Mutating a minibinder against a Kickxellaceae thioesterase domain

The target is a thioesterase domain-containing protein from Kickxellaceae, possibly just one domain of it.

Target sequence: MTAAPEFTSPVPAEELTRRAETYHKQLLASNVKLTTPPVSRLQLVSIKPTGAKGDRVTSAFLTFTFSVENTDCNTWGTIHGGCVFTLFNAAGKIATAVVANGAKKIVSTDLTTNYLAGVPVNSTVTLEIECLRTTKSIGFLRGCIKDEKGNLAYIATQNVSFEL

Starting minibinder sequence: MANYTLTLTRDGKSEEFSFDEAFEKAVKELKENSGLSDEEIEQEALESIGYAAAAFPKDGERFSLARV

Co-folded model of the target and the binder:
């Protein structure tokens, strides 16, 4: 993850944001009854490019917030593990689209979520996801979700495939 | 059209999920209503199964999707 603290991105921040927003909107356009509603409530807070080569960003760290609603939760009133999985899946695809400009048909080829603690309904969590590297067709990501107190609740590792 | 496996690991034991009527219904709805590729459709349908399977997150549980 760690790039030098003083890192000048070869891609303007507005362009990185536009890539994220474009792909996020594409995910929402699928209008899948179960998964689109929580994905629509992911809110991008920041994009931090963390690596570059020539005129390209090669890695980036994204932060989202997400407000947990009743429809995201199990009968204990904590976020459903399937919803956690869905959030990582979507966030990782968005992060890949930021790094791999023009990537399309992004799908997870490996996504592993570890569950550490429950998160209650009506809380707002922070989702962090980093696209560590891409090839011409594969992306490598890691992420976590922190509860309102900043405690680690869920972690993920992920590979995606895509077309340029 | 099962290009992936879903696995829940709990207490050192793993359970793979089978494809069923819910998966097939989700696939049909997505084909009728989206411009998604076949692989994207499969992944969206698998997420609906995962919603049911990982209802109560517990310390040490792991939930995985992997391409076969």

All the structures and outcomes here are predicted by computation, and none has been measured.

We begin with F63R, in the binder's third strand, which is predicted to be deleterious. In the parent sequence, F63 rests against the target's F85 and Y115 while its backbone hydrogen-bonds to T113. With arginine there is no reliable pose to inspect, but a charge is plausibly a poor match for these aromatic neighbors.

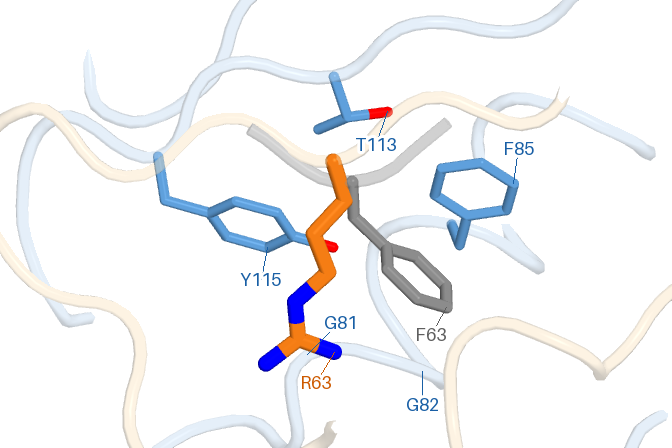
F63R is shown near target F85, T113 and Y115, with the old side chain in gray, the new one in orange and target residues in blue. Only one of the repeated predictions is pictured each time, with dashes for its possible hydrogen bonds; the text follows the consensus of the predictions, so the two can differ.

Next comes Q43M+F63V, and the pair is predicted to be deleterious. Q43, in the binder's second helix, lies against target V107 and S108 and hydrogen-bonds to the S108 backbone. Methionine cannot make that bond, and valine offers less surface than F63 to the target's aromatic rings. The modelled pose is uncertain, and either mutation could be responsible.

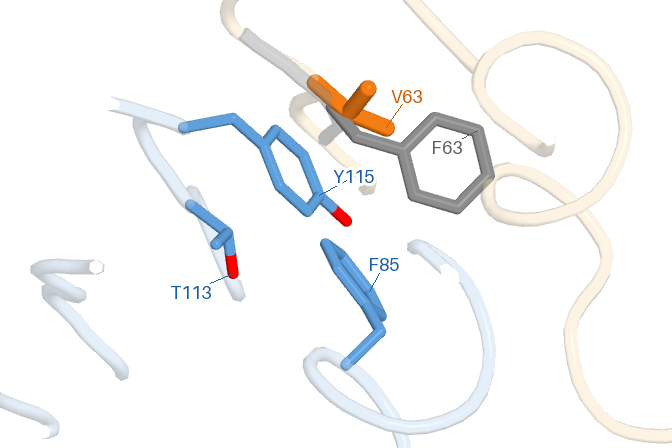
F63V is shown with target F85, T113 and Y115.

G50Q, also in the second helix, is predicted to be deleterious. The glycine only grazes the target's G82, so a side chain might simply lack room here. That is a guess, because the mutant does not settle into a trustworthy pose.

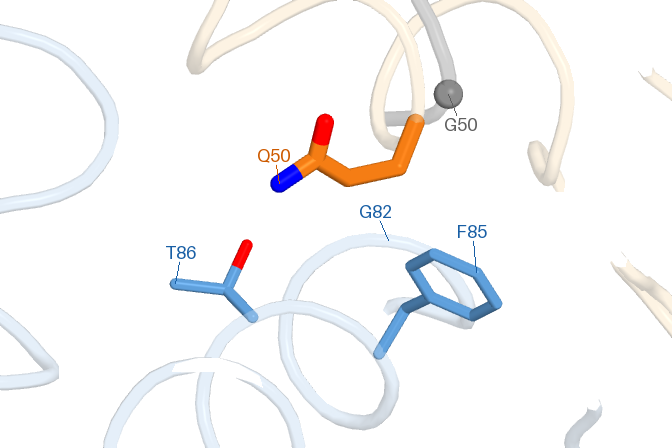
G50Q is shown beside target G82, F85 and T86.

Earlier in that helix we try E39M, which is predicted to be deleterious. E39 leans on the target's V107, and methionine might seem a natural partner for valine. Yet the placement of this design is unreliable too, and the contacts offer no explanation, so we stay with the starting sequence.

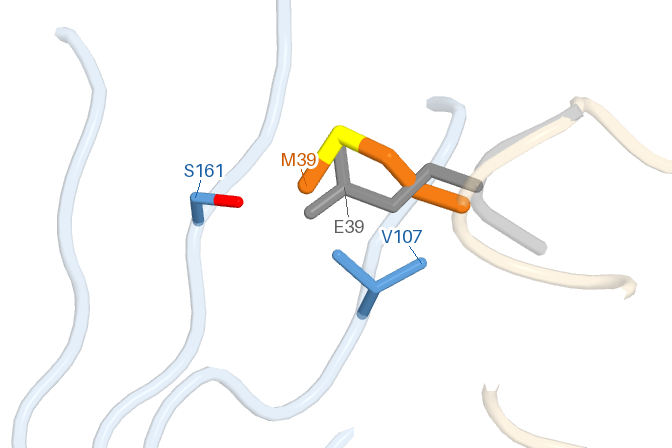
E39M is shown with target V107 and S161.

Now take E61D, in the third strand, which is predicted to be beneficial. Both residues pair with the target's Y115 through the backbone, but aspartate also nestles against it. Perhaps the shorter side chain fits more snugly while keeping the charge. Elsewhere, binder L30 loses target V32, Q43 loses its bond to S108, and E47 leaves T35. Even so, this design becomes the parent sequence.

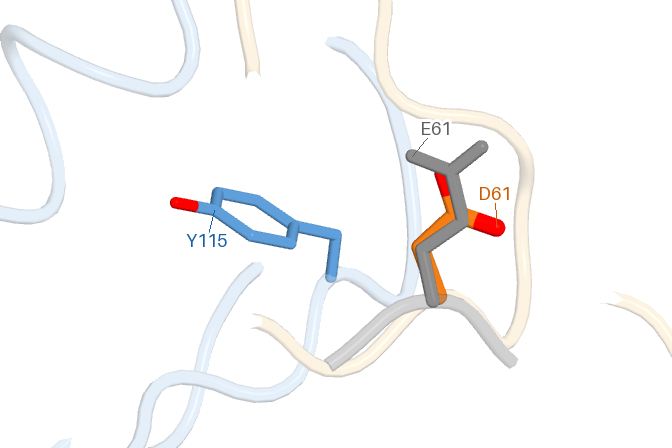
E61D is shown next to target Y115.

For K58Y, in the loop before that strand, the effect is predicted to be deleterious. The lysine only skims target Y115, whereas tyrosine reaches W76, and the binder's F56 picks up target T75. These contacts do not explain the result, and they remind us that touching more of the target need not improve a design.

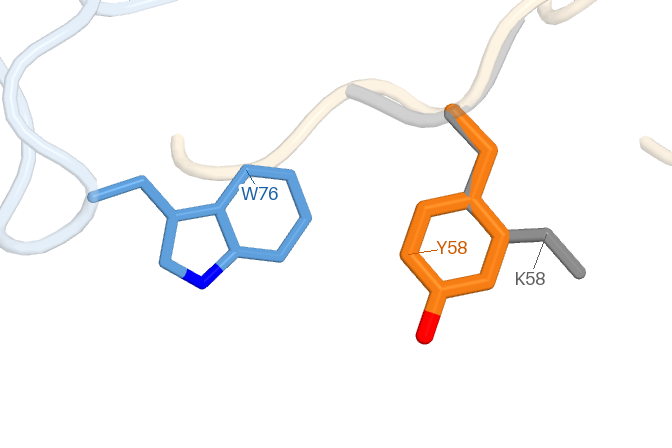
K58Y is shown with target W76.

We return to F63R, now alongside D61, and it is predicted to be deleterious. This time we can read the pose: arginine lies against target F85 and Y115 and keeps the backbone bond to T113, just as phenylalanine does. Since the partners are unchanged, the likely cost is chemical, with a charged group occupying a site better suited to a nonpolar one.

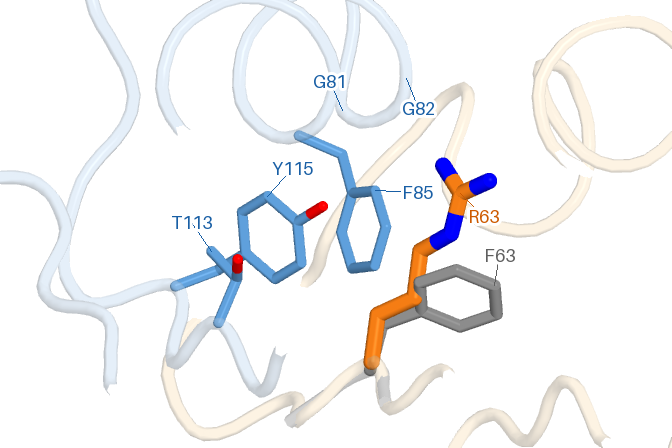
F63R is shown among target G81, G82, F85, T113 and Y115.

The combination Q43Y+D59P is predicted to be neutral. In the parent sequence, Q43 touches target V107; tyrosine adds S108 and N89, hydrogen-bonding to the latter. In the loop, proline gives up D59's contact with target L116 for a glancing approach to Y115 and L116. Binder Y4, L30 and E47 also gain interactions. Gains and losses may cancel, and we keep neither mutation.

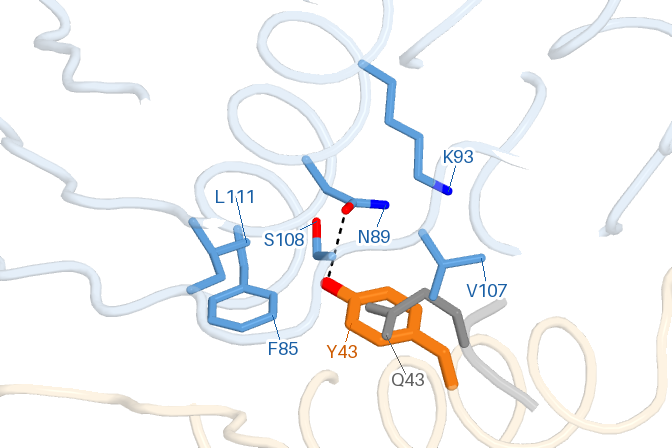
Q43Y is shown with target F85, N89, K93, V107, S108 and L111.

With E47M+F63L, the change is predicted to be beneficial. E47, in the second helix, touches and hydrogen-bonds to target N89. Methionine gives up the bond but spreads across T35, F85 and N89. Leucine at 63 keeps target F85 and the backbone bond to T113 while letting go of Y115, and binder Q43 recovers its bond to S108. Covering F85 with nonpolar side chains from both helix and strand may be what helps, although we cannot divide the credit. Both mutations join the parent sequence.

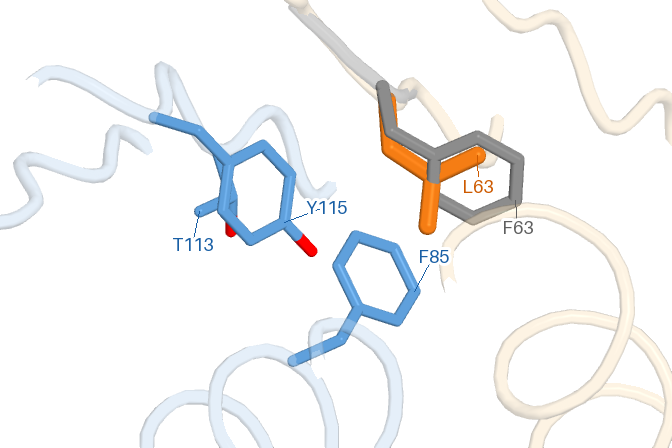
F63L is shown with target F85, T113 and Y115.

Then we have G50Q+L65F, predicted to be strongly deleterious. Where glycine sits lightly by target G82, glutamine finds no stable partner. In the third strand, phenylalanine preserves L65's contact with target F85 and its backbone bond to L111, but binder M47 loses T35. Crowding is a reasonable suspicion. G50Q has already fared poorly alone, though that does not tell us what L65F contributes.

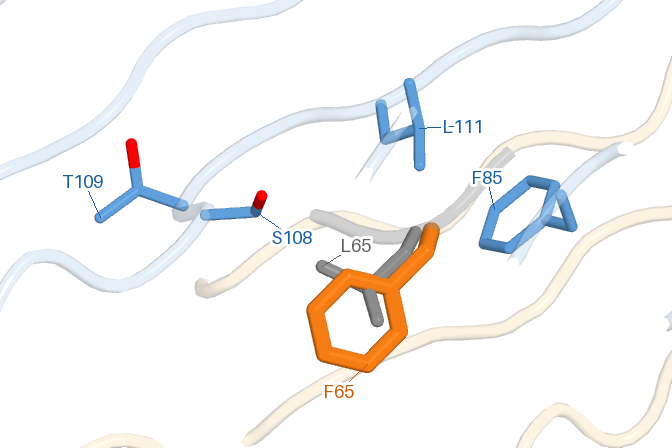
L65F is shown with target F85, S108, T109 and L111.

Back in the loop, F56G is predicted to be deleterious. The phenylalanine ring lies against the target's N74 and W76, which glycine hardly reaches. Binder Q43 gains a hydrogen bond to target K93, but E44 and M47 lose their contacts with V32 and T35. Removing the ring probably costs useful packing and leaves the loop more flexible.

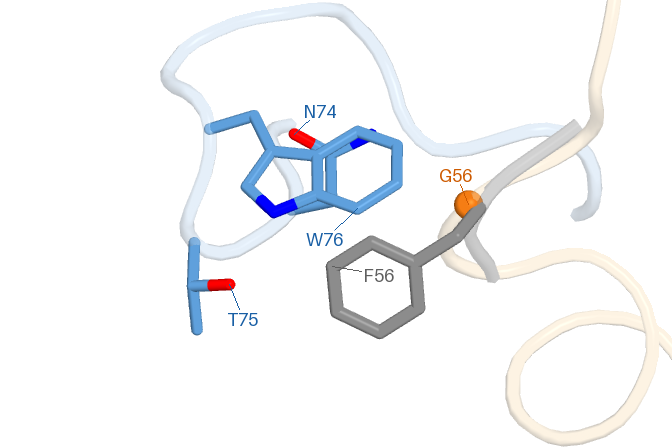
F56G is shown near target N74, T75 and W76.

A66R, in the third strand, is predicted to be neutral. Alanine only brushes target T109 and D110, while arginine forms a salt bridge with D110; meanwhile, binder A55 slips off target H80. A salt bridge may do little more than repay the cost of removing water and ordering a long side chain. We keep the alanine.

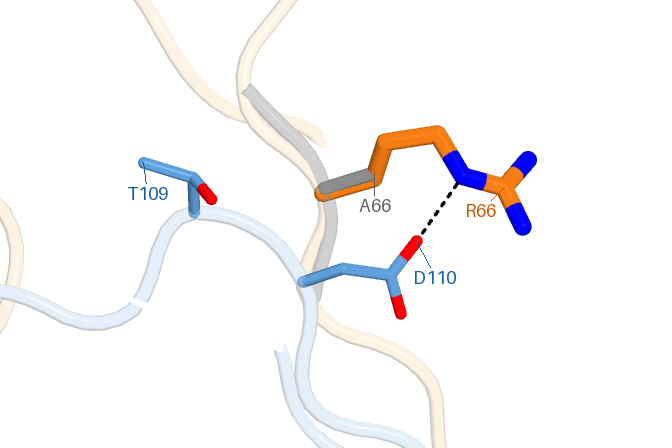
A66R is shown with target T109 and D110.

Our next design carries Y51S+P57H and is predicted to be deleterious. Y51, in the second helix, fits against target L34, H80, G82 and C83, and serine retains only the backbone bond to H80. In the loop, histidine keeps P57's contact with target Y115 but trades G81 for Y154. As with F56G, binder Q43 gains K93 while E44 and M47 lose V32 and T35. Losing the tyrosine's broad surface is a plausible cause, but so is losing proline's rigidity.

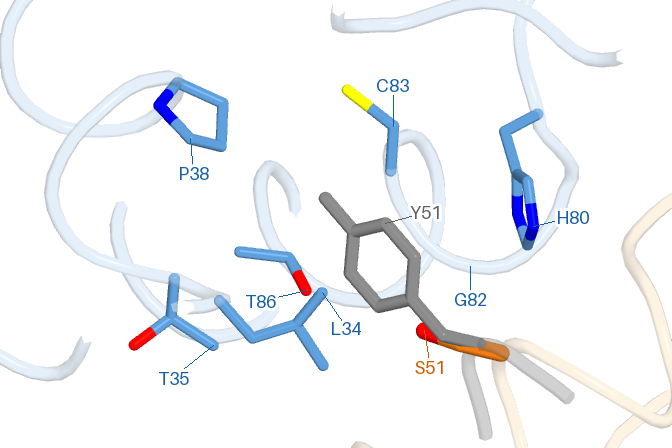
Y51S is shown among target L34, T35, P38, H80, G82, C83 and T86.

In the first strand, Y4H is predicted to be neutral. Tyrosine makes only fleeting contact with target V107 and S108, and histidine does much the same with S108 and T109, while binder A55 loses H80. This position appears peripheral, and the parent sequence stays as it is.

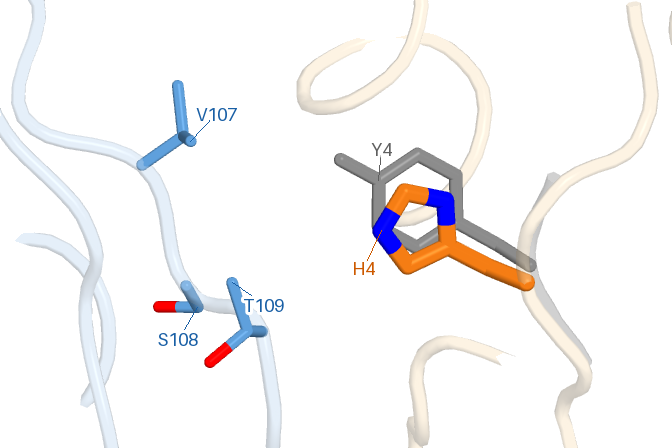
Y4H is shown near target V107, S108 and T109.

Together, L30I+G60P are predicted to be deleterious. In the first helix, isoleucine touches target V32 just as leucine does. At the start of the third strand, proline contacts target Y115 but loses G60's backbone bond to it, consistent with proline having no amide hydrogen to donate. Binder A54 and A55 lose their bonds to G81 and N74, and M47 leaves T35. E44 gains a salt bridge to K93 and D59 engages G81 and Y115, apparently without compensating. The rearranged loop points toward the proline, although neither mutation is tested alone.

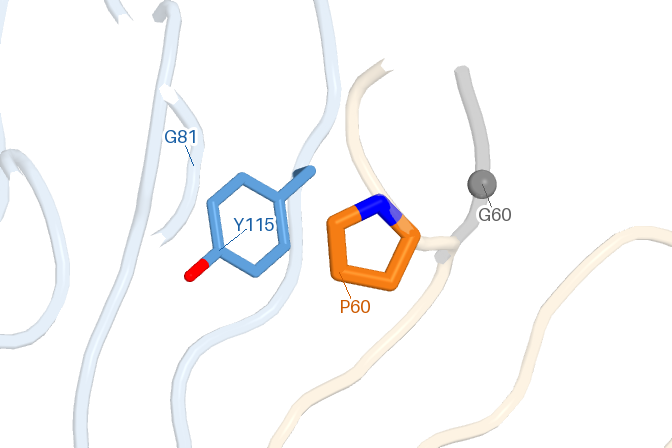
G60P is shown with target G81 and Y115, with the old binder superimposed on the new pose.

Further along that strand, L65M is predicted to be beneficial. Methionine keeps leucine's contact with target F85 and its backbone bond to L111, and it also reaches S108 and D110. Binder A55 loses target H80. A longer, unbranched side chain can probably follow this surface more closely without disturbing the strand pairing. We carry M65 into the parent sequence.

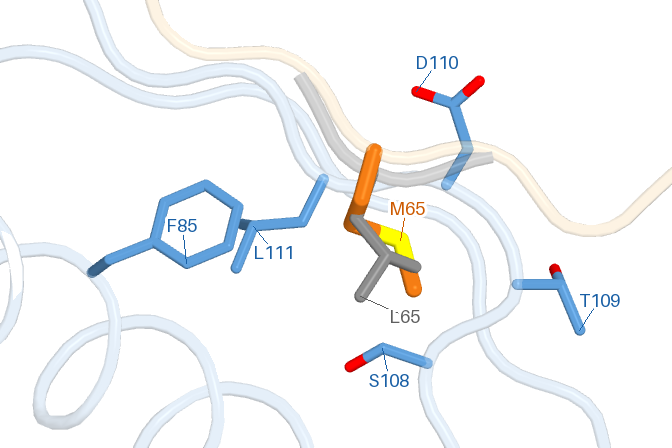
L65M is shown with target F85, S108, T109, D110 and L111.

In the loop again, A54G is predicted to be deleterious. The backbone bond to target G81 survives, but the alanine's packing against that residue disappears, and binder M65 loses D110. Even a methyl group seems to matter here, perhaps by filling a small space or by restraining the loop.

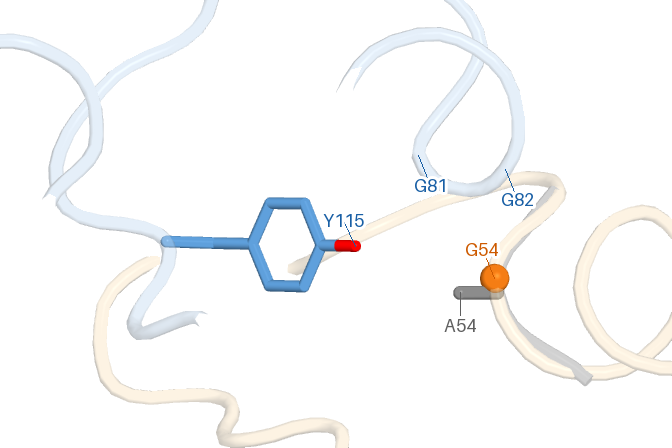
A54G is shown near target G81, G82 and Y115.

We turn to Q43H+R62E, which is predicted to be strongly deleterious. Histidine keeps glutamine's interactions with target K93, V107 and S108 and adds a hydrogen bond to N89. In the third strand, glutamate keeps R62's contacts with target T112 and N114 and adds a bond to N114. Binder A55 regains H80, while M47 loses T35 and M65 loses D110. These shifts hardly explain so large a drop. The charge reversal may matter, but we cannot separate it from the histidine.

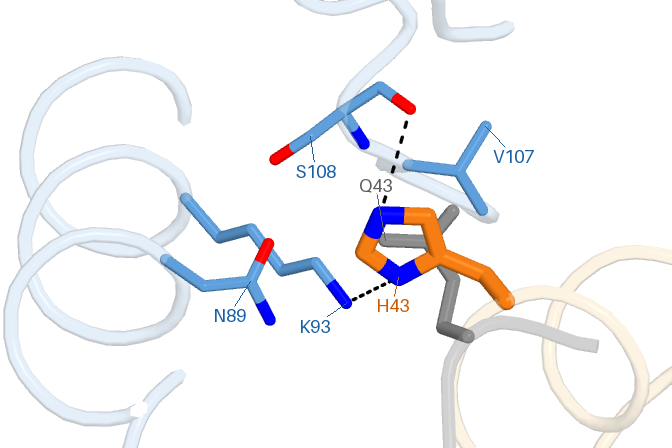
Q43H is shown with target N89, K93, V107 and S108.

S64V, in the third strand, is predicted to be deleterious. Serine both touches and hydrogen-bonds to the target's T112, and valine keeps only the touch. Binder Y4 gains a bond to the S108 backbone, while M65 loses D110. Although valine generally suits strands, the hydroxyl seems more useful opposite this threonine.

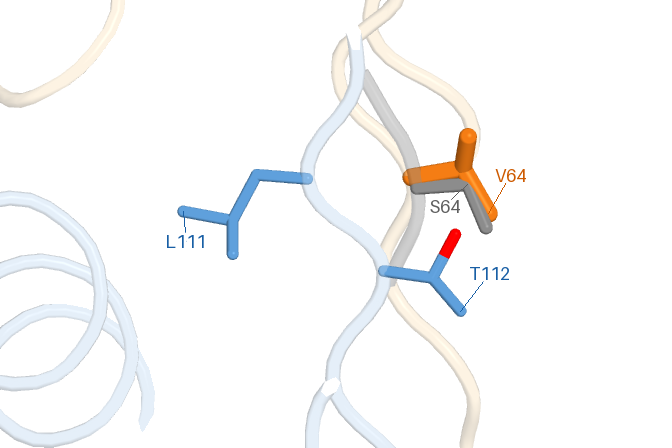
S64V is shown with target L111 and T112.

The best design overall therefore carries E47M+E61D+F63L+L65M. It is predicted to be far better than the starting sequence, and its interface is modelled with confidence.

Final minibinder sequence: MANYTLTLTRDGKSEEFSFDEAFEKAVKELKENSGLSDEEIEQEALMSIGYAAAAFPKDGDRLSMARV

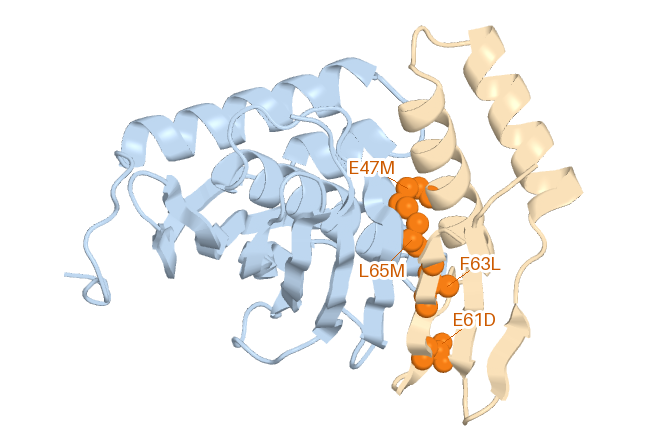
The whole final complex is shown with the target in pale blue, the binder in pale orange and the side chains that differ from the start as orange spheres.

So what does this target want from a binder? The predictions favor a strand that pairs with the target's, using the backbones of binder residues 60, 61, 63, 65 and 67 to meet target Y115, T113, L111 and T109. Along it, they favor glycine at 60, aspartate at 61 and serine at 64, whose hydroxyl meets target T112. They also favor nonpolar side chains around the target's F85: methionine at 65, and methionine at 47 with leucine at 63, which are tested only as a pair. In the final model, L63 touches target Y115 as well.

On the helix and loop, the predictions favor keeping Y51 against target L34, H80, G82 and C83, F56 against N74 and W76, and A54 against G81. Binder Q43, P57 and R62 are also worth retaining, although the evidence for them, as for Y51 and G60, comes from paired mutations.

The predictions disfavor arginine at 63, glutamine in place of G50, methionine at 39, tyrosine at 58, and trimming 54 or 56 to glycine, and they suggest caution with a proline that interrupts the strand pairing. An added salt bridge or hydrogen bond is no guarantee of improvement. What they favor most is an intact backbone pairing, supported by side chains that closely fit the surface around the target's F85 and Y115.